User: The target is the post-transcriptional regulator from Jeotgalibaca.

Target sequence: MAEENTDFYEELRPWFELKVSEFSKEGYSNIETDDLILCFKSFVWKHSIPSYYYQQVADILNASVNQYFDYKSLEAQVYNVSSLEEINFEEFF

Starting minibinder: DSIAKGFKEALEEEKDLLEEYEKDDDDDDDDDDDDREDRLKDIISSLKQIAKAAAKIGGDDFDVDDFDDDDDDDDIDEIMKKLEDIVDEIEEKE

Predicted structure:
């Protein structure tokens, strides 16, 4: 169920908004709060979330634009590889 | 405003953890020294990152470089006091 995860990330949303504002000051105003939340949901915290609130906050504040774009690049590569393997390689050649 | 409260909650949680470590000396189990030291280092590193972010929000009056020290002689009590001051300034500005 996504509802408990949504409440958890909504409690942390002010921290994500702060980080997105920092990215915007560096020139990356196209990154939205929901984008960063998804990055943490599906990549940074995919397997585990720190048990303590201060660790969760520290992870968000320590995030970097480079880490975000590494996630986007890796997600796209993983998705494309899975799709190509399921469709077939004959079409690719 | 909710950012200042978030900093205060994180600081209180770290303060409680550090007090627990101080009370728990001299009960000796020698098995877990590496794990305990790693957790303490993680707590201190997290505190420094939180304080650094708060200093950026607090503005020019706070020196972010005070928290980027990789020296072994970190004064946790001093870092916590500085973070409390920065959080109070953020709350006044908001």
């Amino acid at each position: 169920m996504a509802e408990e995860n949504t409440d958890f990330y909504e409690e942390l949303r002010p921290w994500f908004e702060l980080k997105v504002s920092e990215f915007s000051k560096e020139g990356y105003s196209n990154i939205e709060t929901d984008d960063l939340i998804l990055c943490f949901k599906s990549f940074v915290w995919k397997h585990s979330i720190p048990s303590y609130y201060y660790q969760q906050v520290a992870d968000i504040l320590n995030a970097s634009v480079n880490q975000y774009f590494d996630y986007k690049s890796l997600e796209a590569q993983v998705y494309n590889v899975s799709s190509l393997e399921e469709i077939n390689f004959e079409e690719f050649f | 405003d909710s950012i200042a409260k978030g900093f205060k909650e994180a600081l209180e949680e770290e303060k409680d953890l550090l007090e627990e470590y101080e009370k728990d000396d001299d009960d000796d189990d020698d098995d877990d020294d590496d794990d305990r030291e790693d957790r303490l280092k993680d707590i201190i590193s997290s505190l420094k990152q939180i304080a650094k972010a708060a200093a950026k929000i607090g503005g020019d009056d706070f020196d972010v470089d005070d928290f980027d020290d990789d020296d072994d002689d970190d004064d946790i009590d001093e870092i916590m006091k500085k973070l409390e001051d920065i959080v109070d300034e953020i709350e006044e500005k908001e």

Reply: Each effect I describe reflects how a model rates a predicted interface, so structures and outcomes alike are computed, not measured.

User: What does E14D/I57L do to the starting binder?

Reply: It ranks lower. E14D shortens an acidic side chain in helix 1, and I57L moves a hydrophobic branch in helix 2. The model cannot place either design on the target with confidence, so contacts offer no explanation. The start remains the current lead.

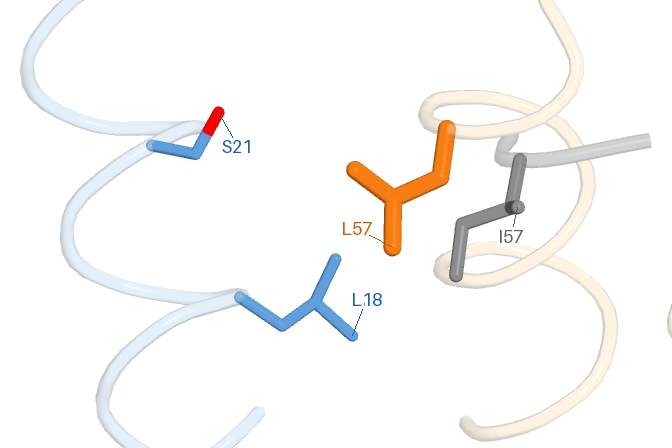
Binder mutation I57L near target L18 and S21, with the old side chain gray, the new one orange and target residues blue. Throughout, dashed lines are the polar contacts of just the one model drawn; the description keeps to bonds found in a majority of the models.

User: What about E9R/I43M?

Reply: This variant ranks far higher and becomes the current lead. A defined complex now appears. Binder R9, in helix 1, forms a salt bridge with target E11 and rests against target Y53, while binder M43, in helix 2, meets target Y54. Arginine plausibly replaces charge repulsion with attraction, and flexible methionine can mold itself to a ring. Either mutation, or both, could account for the gain.

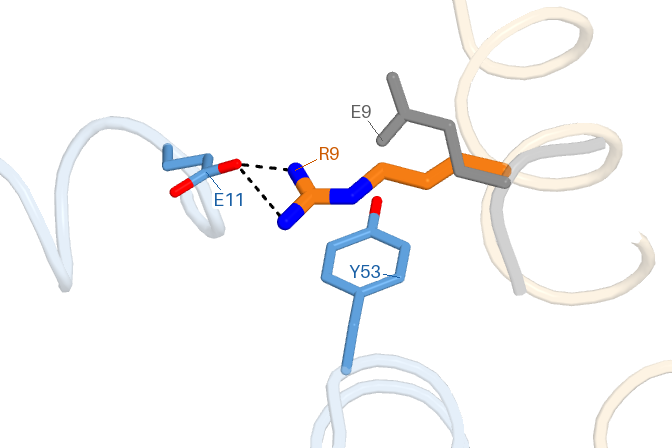
Binder mutation E9R with target E11 and Y53.

User: Next, Q49W/I50Y in helix 2?

Reply: By the model, it is far less likely to bind, and it has no reliable placement. In the current lead, binder Q49 touches target N62, and binder I50 nestles against target Y54, V57 and A58. Two large aromatics may be too much for this stretch.

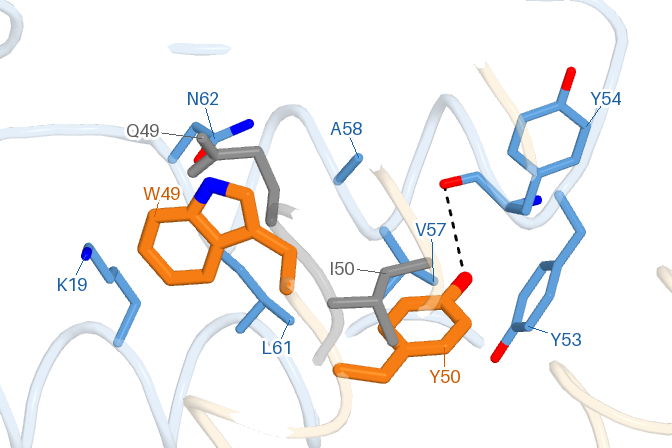
Binder mutations Q49W/I50Y among target residues including Y54, V57, A58, L61 and N62.

User: How does D1S/G6S/E13I/I50V fare?

Reply: It ranks far lower, with no dependable binding arrangement. Binder D1 and G6 only graze the target, but binder E13 lies along target Y52, Y53 and Y54 and hydrogen-bonds to the backbone of the last two. Isoleucine's side chain cannot make those bonds, and valine shortens the hydrophobic reach of binder position 50. Both are plausible costs.

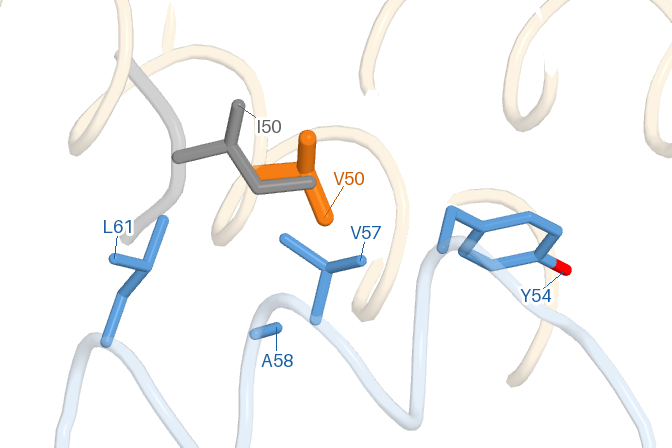
Binder mutation I50V with target Y54, V57, A58 and L61.

User: And R9E/I50F?

Reply: The ranking falls steeply. The model no longer settles on a complex. Restoring glutamate at binder position 9 removes the salt bridge and would put like charges together at target E11. That is an obvious suspect, although the larger ring at binder position 50 could also matter.

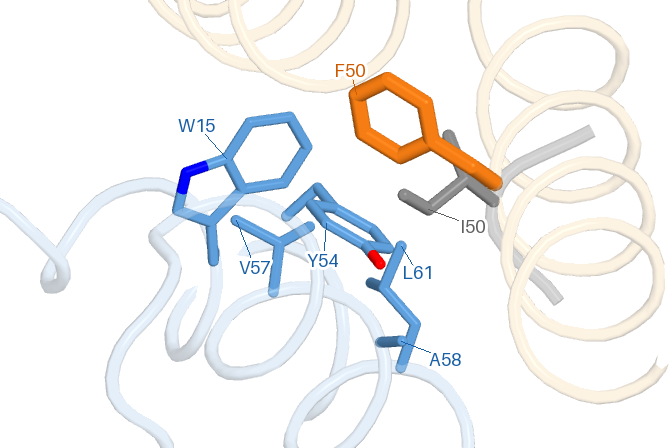
Binder mutation I50F with target W15, Y54, V57, A58 and L61.

User: What happens with F7Y/E13L in helix 1?

Reply: The model finds it much less likely to bind and cannot position it confidently. Binder F7, which leans on target W15, gains a polar hydroxyl. Leucine at binder position 13 keeps some bulk but cannot hydrogen-bond as glutamate does, again suggesting that the target's backbone needs a polar partner here.

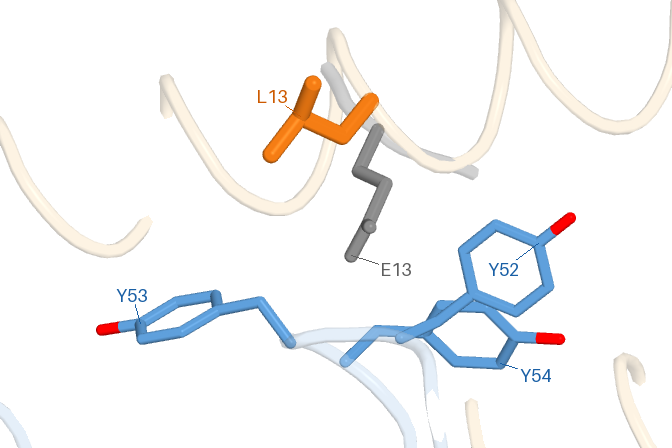
Binder mutation E13L near target Y52, Y53 and Y54, with the variant overlaid on the earlier design's pose.

User: Suppose the mutations are A10I/I50F?

Reply: It ranks about level with the current lead, which stays. Binder A10 touches target Y53 and Y54, and I10 adds W15 and V57. Binder F50 keeps the isoleucine's partners and adds target L61. Hydrogen bonds to target Y54 and N62 appear elsewhere, but binder E13 loses touch with target Y54, and binder A53 with target L61, so gains and losses may cancel. Since F50 is tolerated here, R9E looks the likelier cause of the drop with R9E/I50F.

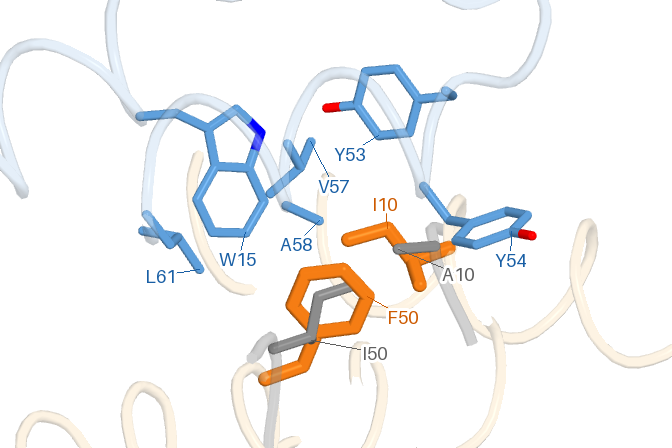
Binder mutations A10I/I50F with target W15, Y53, Y54, V57, A58 and L61.

User: How about I3L/E13D/E14K/I50L?

Reply: This one ranks far lower, and its placement is uncertain. The leucines reshape binder I3, which covers target P14, W15 and L18, and binder I50. E14K reverses a charge beside target Y54. Aspartate keeps the charge at binder position 13 but may be too short to reach the target's backbone. None of these effects is isolated.

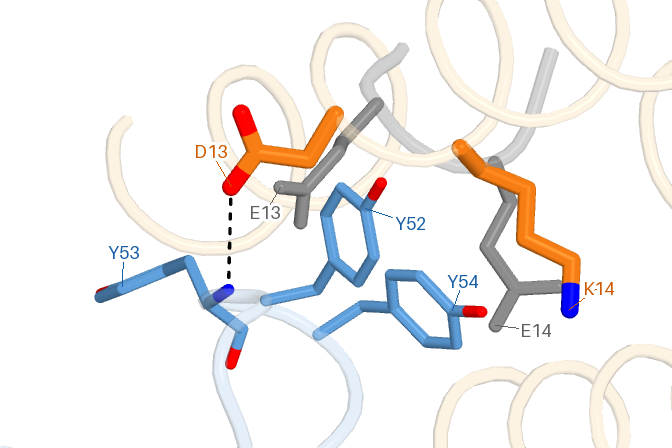
Binder mutations E13D/E14K beside target Y52, Y53 and Y54.

User: What comes of F7Y/A10S/E13L/A53L?

Reply: Predicted binding is far less likely, and no convincing complex emerges. A10S brings a hydroxyl up to the target's tyrosines, and A53L adds bulk facing target L61. F7Y/E13L already loses the complex without them, so this says little about the two additions, except that they do not rescue it.

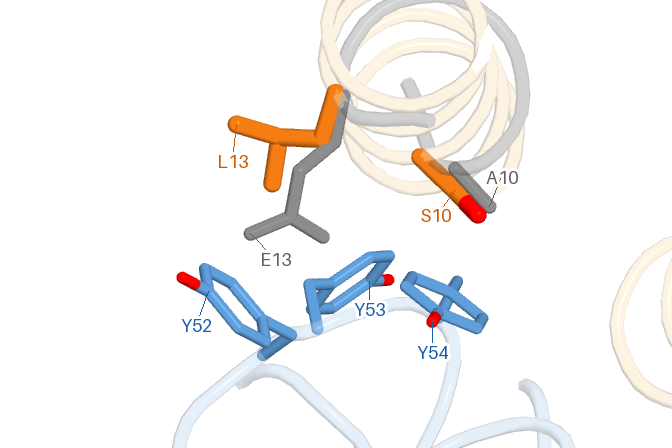
Binder mutations A10S/E13L beside target Y52, Y53 and Y54.

User: And F7S/A10E/L17H/S46P?

Reply: It ranks far below the current lead, without a trustworthy pose. F7S removes the ring that meets target W15, A10E pushes a charge against target Y53 and Y54, and L17H makes a contact with target Y52 and Y54 more polar. Proline may also distort helix 2, where binder S46 touches target Y54. Any of these could contribute.

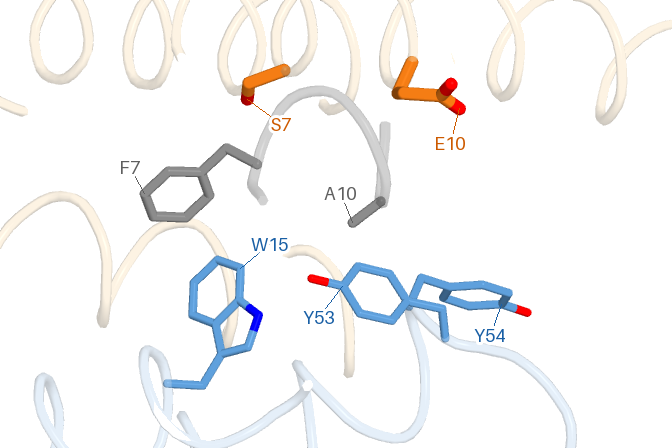
Binder mutations F7S/A10E near target W15, Y53 and Y54, with the variant overlaid on the earlier design's pose.

User: What does E14M/Q49T do?

Reply: The model makes it more likely to bind, and it takes over as the current lead. Binder M14 touches target Y54 as the glutamate does, but offers the ring an uncharged, greasy surface. Binder Q49 reaches only target N62, whereas T49 also meets A58 and L61, perhaps helped by its methyl group. The credit belongs to the pair.

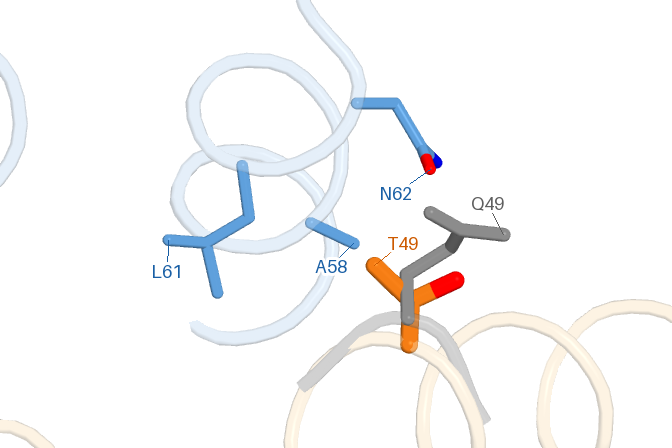
Binder mutation Q49T with target A58, L61 and N62.

User: From there, A10L/A53Q?

Reply: It ranks lower. Binder L10 extends beyond target Y53 and Y54 to W15 and V57, binder Q53 adds target L18 to L61, and binder D42 gains a hydrogen bond to target Q55. However, binder E13, T49 and I50 lose contact with target Y54, A58 and V57, respectively. The larger side chains may displace their neighbors.

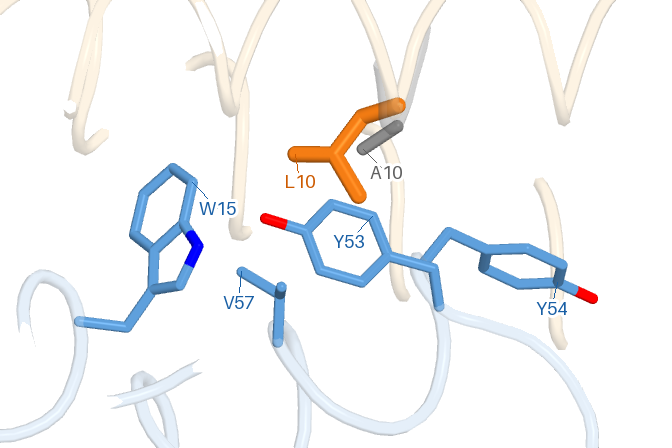
Binder mutation A10L with target W15, Y53, Y54 and V57.

User: What about E22K/R39F?

Reply: The ranking is essentially unchanged, and neither mutation is kept. Binder position 22, in helix 1, makes no lasting target contact with either charge. Nor does binder R39 in helix 2, and F39 merely brushes target Y52 and Y54, apparently too lightly to matter.

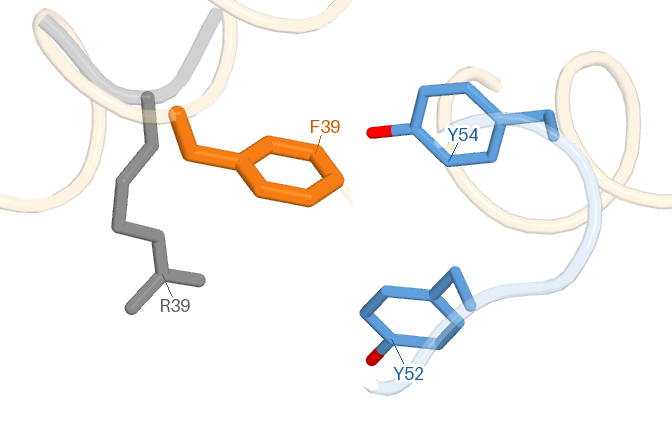
Binder mutation R39F near target Y52 and Y54.

User: And D1S/D27A/R39F/D71V?

Reply: This combination ranks higher and is the new current lead. Here binder F39 settles against target Y52, a reasonable pairing of aromatics. The other mutations remove acidic side chains from binder loops that have no stable target contact. R39F brings no gain alongside E22K, so it cannot take sole credit, and the contacts do not show what the loop changes add.

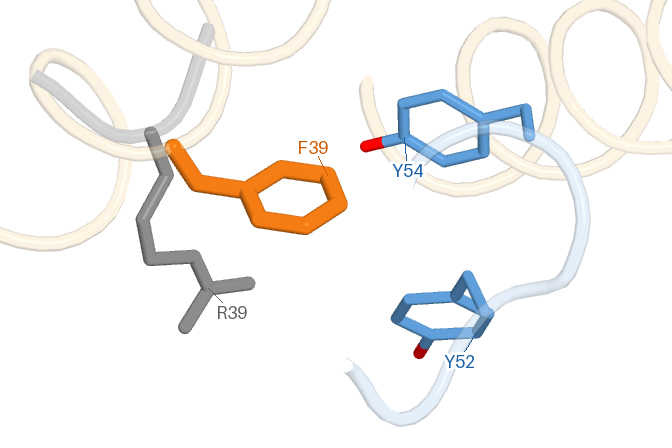
Binder mutation R39F beside target Y52 and Y54.

User: How does D32F/D75N compare?

Reply: By the model, it is about as likely to bind, and the current lead stands. Binder positions 32, in a loop, and 75, in helix 3, stay clear of the target before and after. Removing negative charge is evidently not always enough to help.

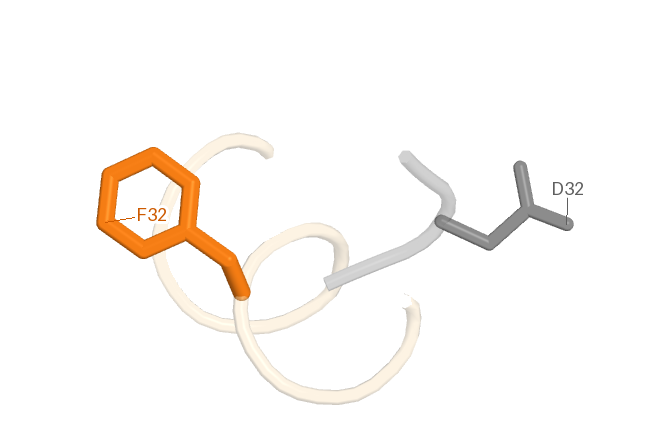
Binder mutation D32F, with the old binder overlaid on the new pose and no target residue close enough to draw.

User: What happens with E13D/M14N?

Reply: It ranks much lower. Binder D13 only skims target Y53, giving up glutamate's backbone hydrogen bonds and its contacts with Y52 and Y54. Binder N14 still touches target Y54, though with a more polar group, and binder F39 leaves target Y52. This suggests that position 13 needs length as well as charge, although M14N may share the cost.

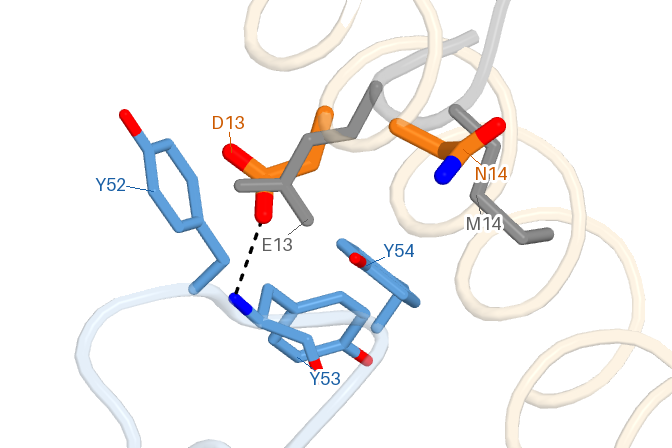
Binder mutations E13D/M14N with target Y52, Y53 and Y54.

User: And I3L/E92A?

Reply: Its rank hardly moves, so it is not adopted. Binder L3 covers target P14, W15 and L18 just as isoleucine does, and binder position 92, in helix 3, has no persistent contact either way. This hydrophobic patch seems to accept both isomers.

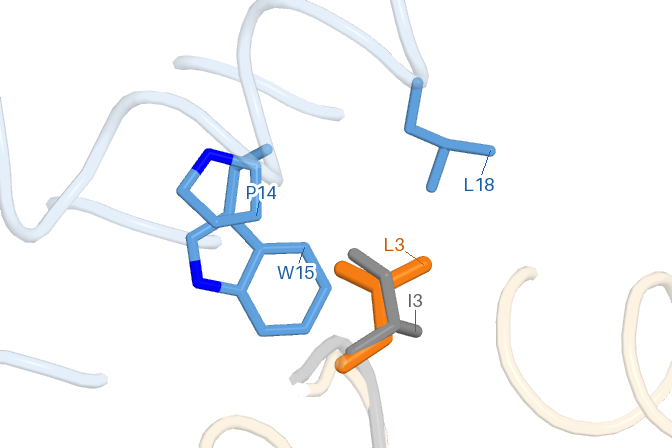
Binder mutation I3L with target P14, W15 and L18.

User: What about I3L/A10L/L17N/I50V?

Reply: The model rates it far less likely to bind. Binder L10 again adds target W15 and V57, and binder D42 bonds to target Q55, but binder L3 loses target L18. Binder N17 keeps only a faint touch on target Y52 and Y54. Binder V50 leaves target Y54 and just grazes V57 and L61. Thinner hydrophobic packing probably outweighs the additions.

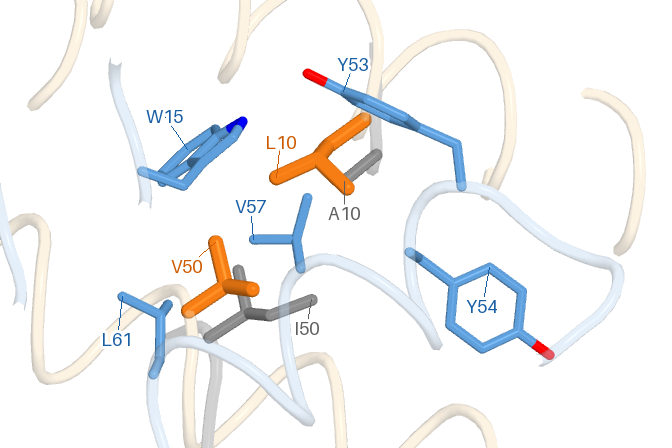
Binder mutations A10L/I50V with target W15, Y53, Y54, V57 and L61.

User: Which design is best overall?

Reply: The one carrying D1S/E9R/E14M/D27A/R39F/I43M/Q49T/D71V. It ranks far higher than the start and has a confidently predicted interface.

Its sequence: SSIAKGFKRALEEMKDLLEEYEKDDDADDDDDDDDREDFLKDMISSLKTIAKAAAKIGGDDFDVDDFDDDVDDDDIDEIMKKLEDIVDEIEEKE

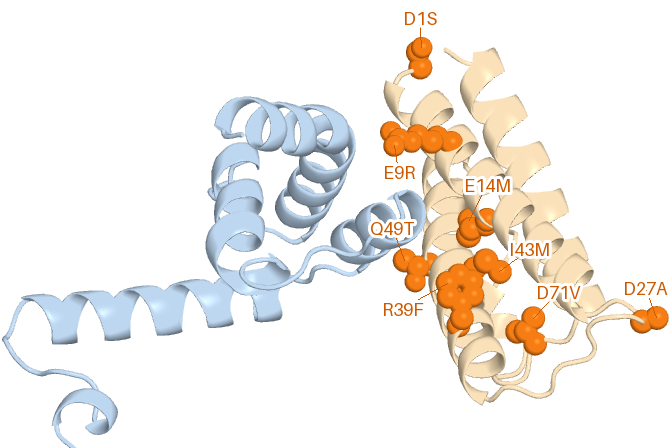
The whole final complex, with the target pale blue, the binder pale orange and side chains that differ from the start as orange spheres.

User: So what does this target want from a binder?

Reply: The predictions favor two helices that cover target Y52, Y53 and Y54 with mostly hydrophobic side chains: binder A10, M14, L17, F39, M43 and I50, joined by the small S46. Binder F7 and isoleucine or leucine at position 3 cover target W15, while binder I57 meets target L18. Compact binder T49 and A53 suit target L61.

Polar contacts complete the modelled interface. Binder E13 reaches the backbone of target Y53 and Y54, and every variant replacing it ranks far lower. Binder R9 pairs with target E11, binder K56 pairs with target E22, and binder T49 hydrogen-bonds to target N62.

The predictions argue against shortening E13 or making it hydrophobic, putting an acid at binder position 9, and making the hydrophobic contacts smaller or more polar. Extra bulk at binder positions 10, 50 and 53 brings no gain, even when it adds contacts. Because the mutations always come in groups, these preferences for single positions remain inferences.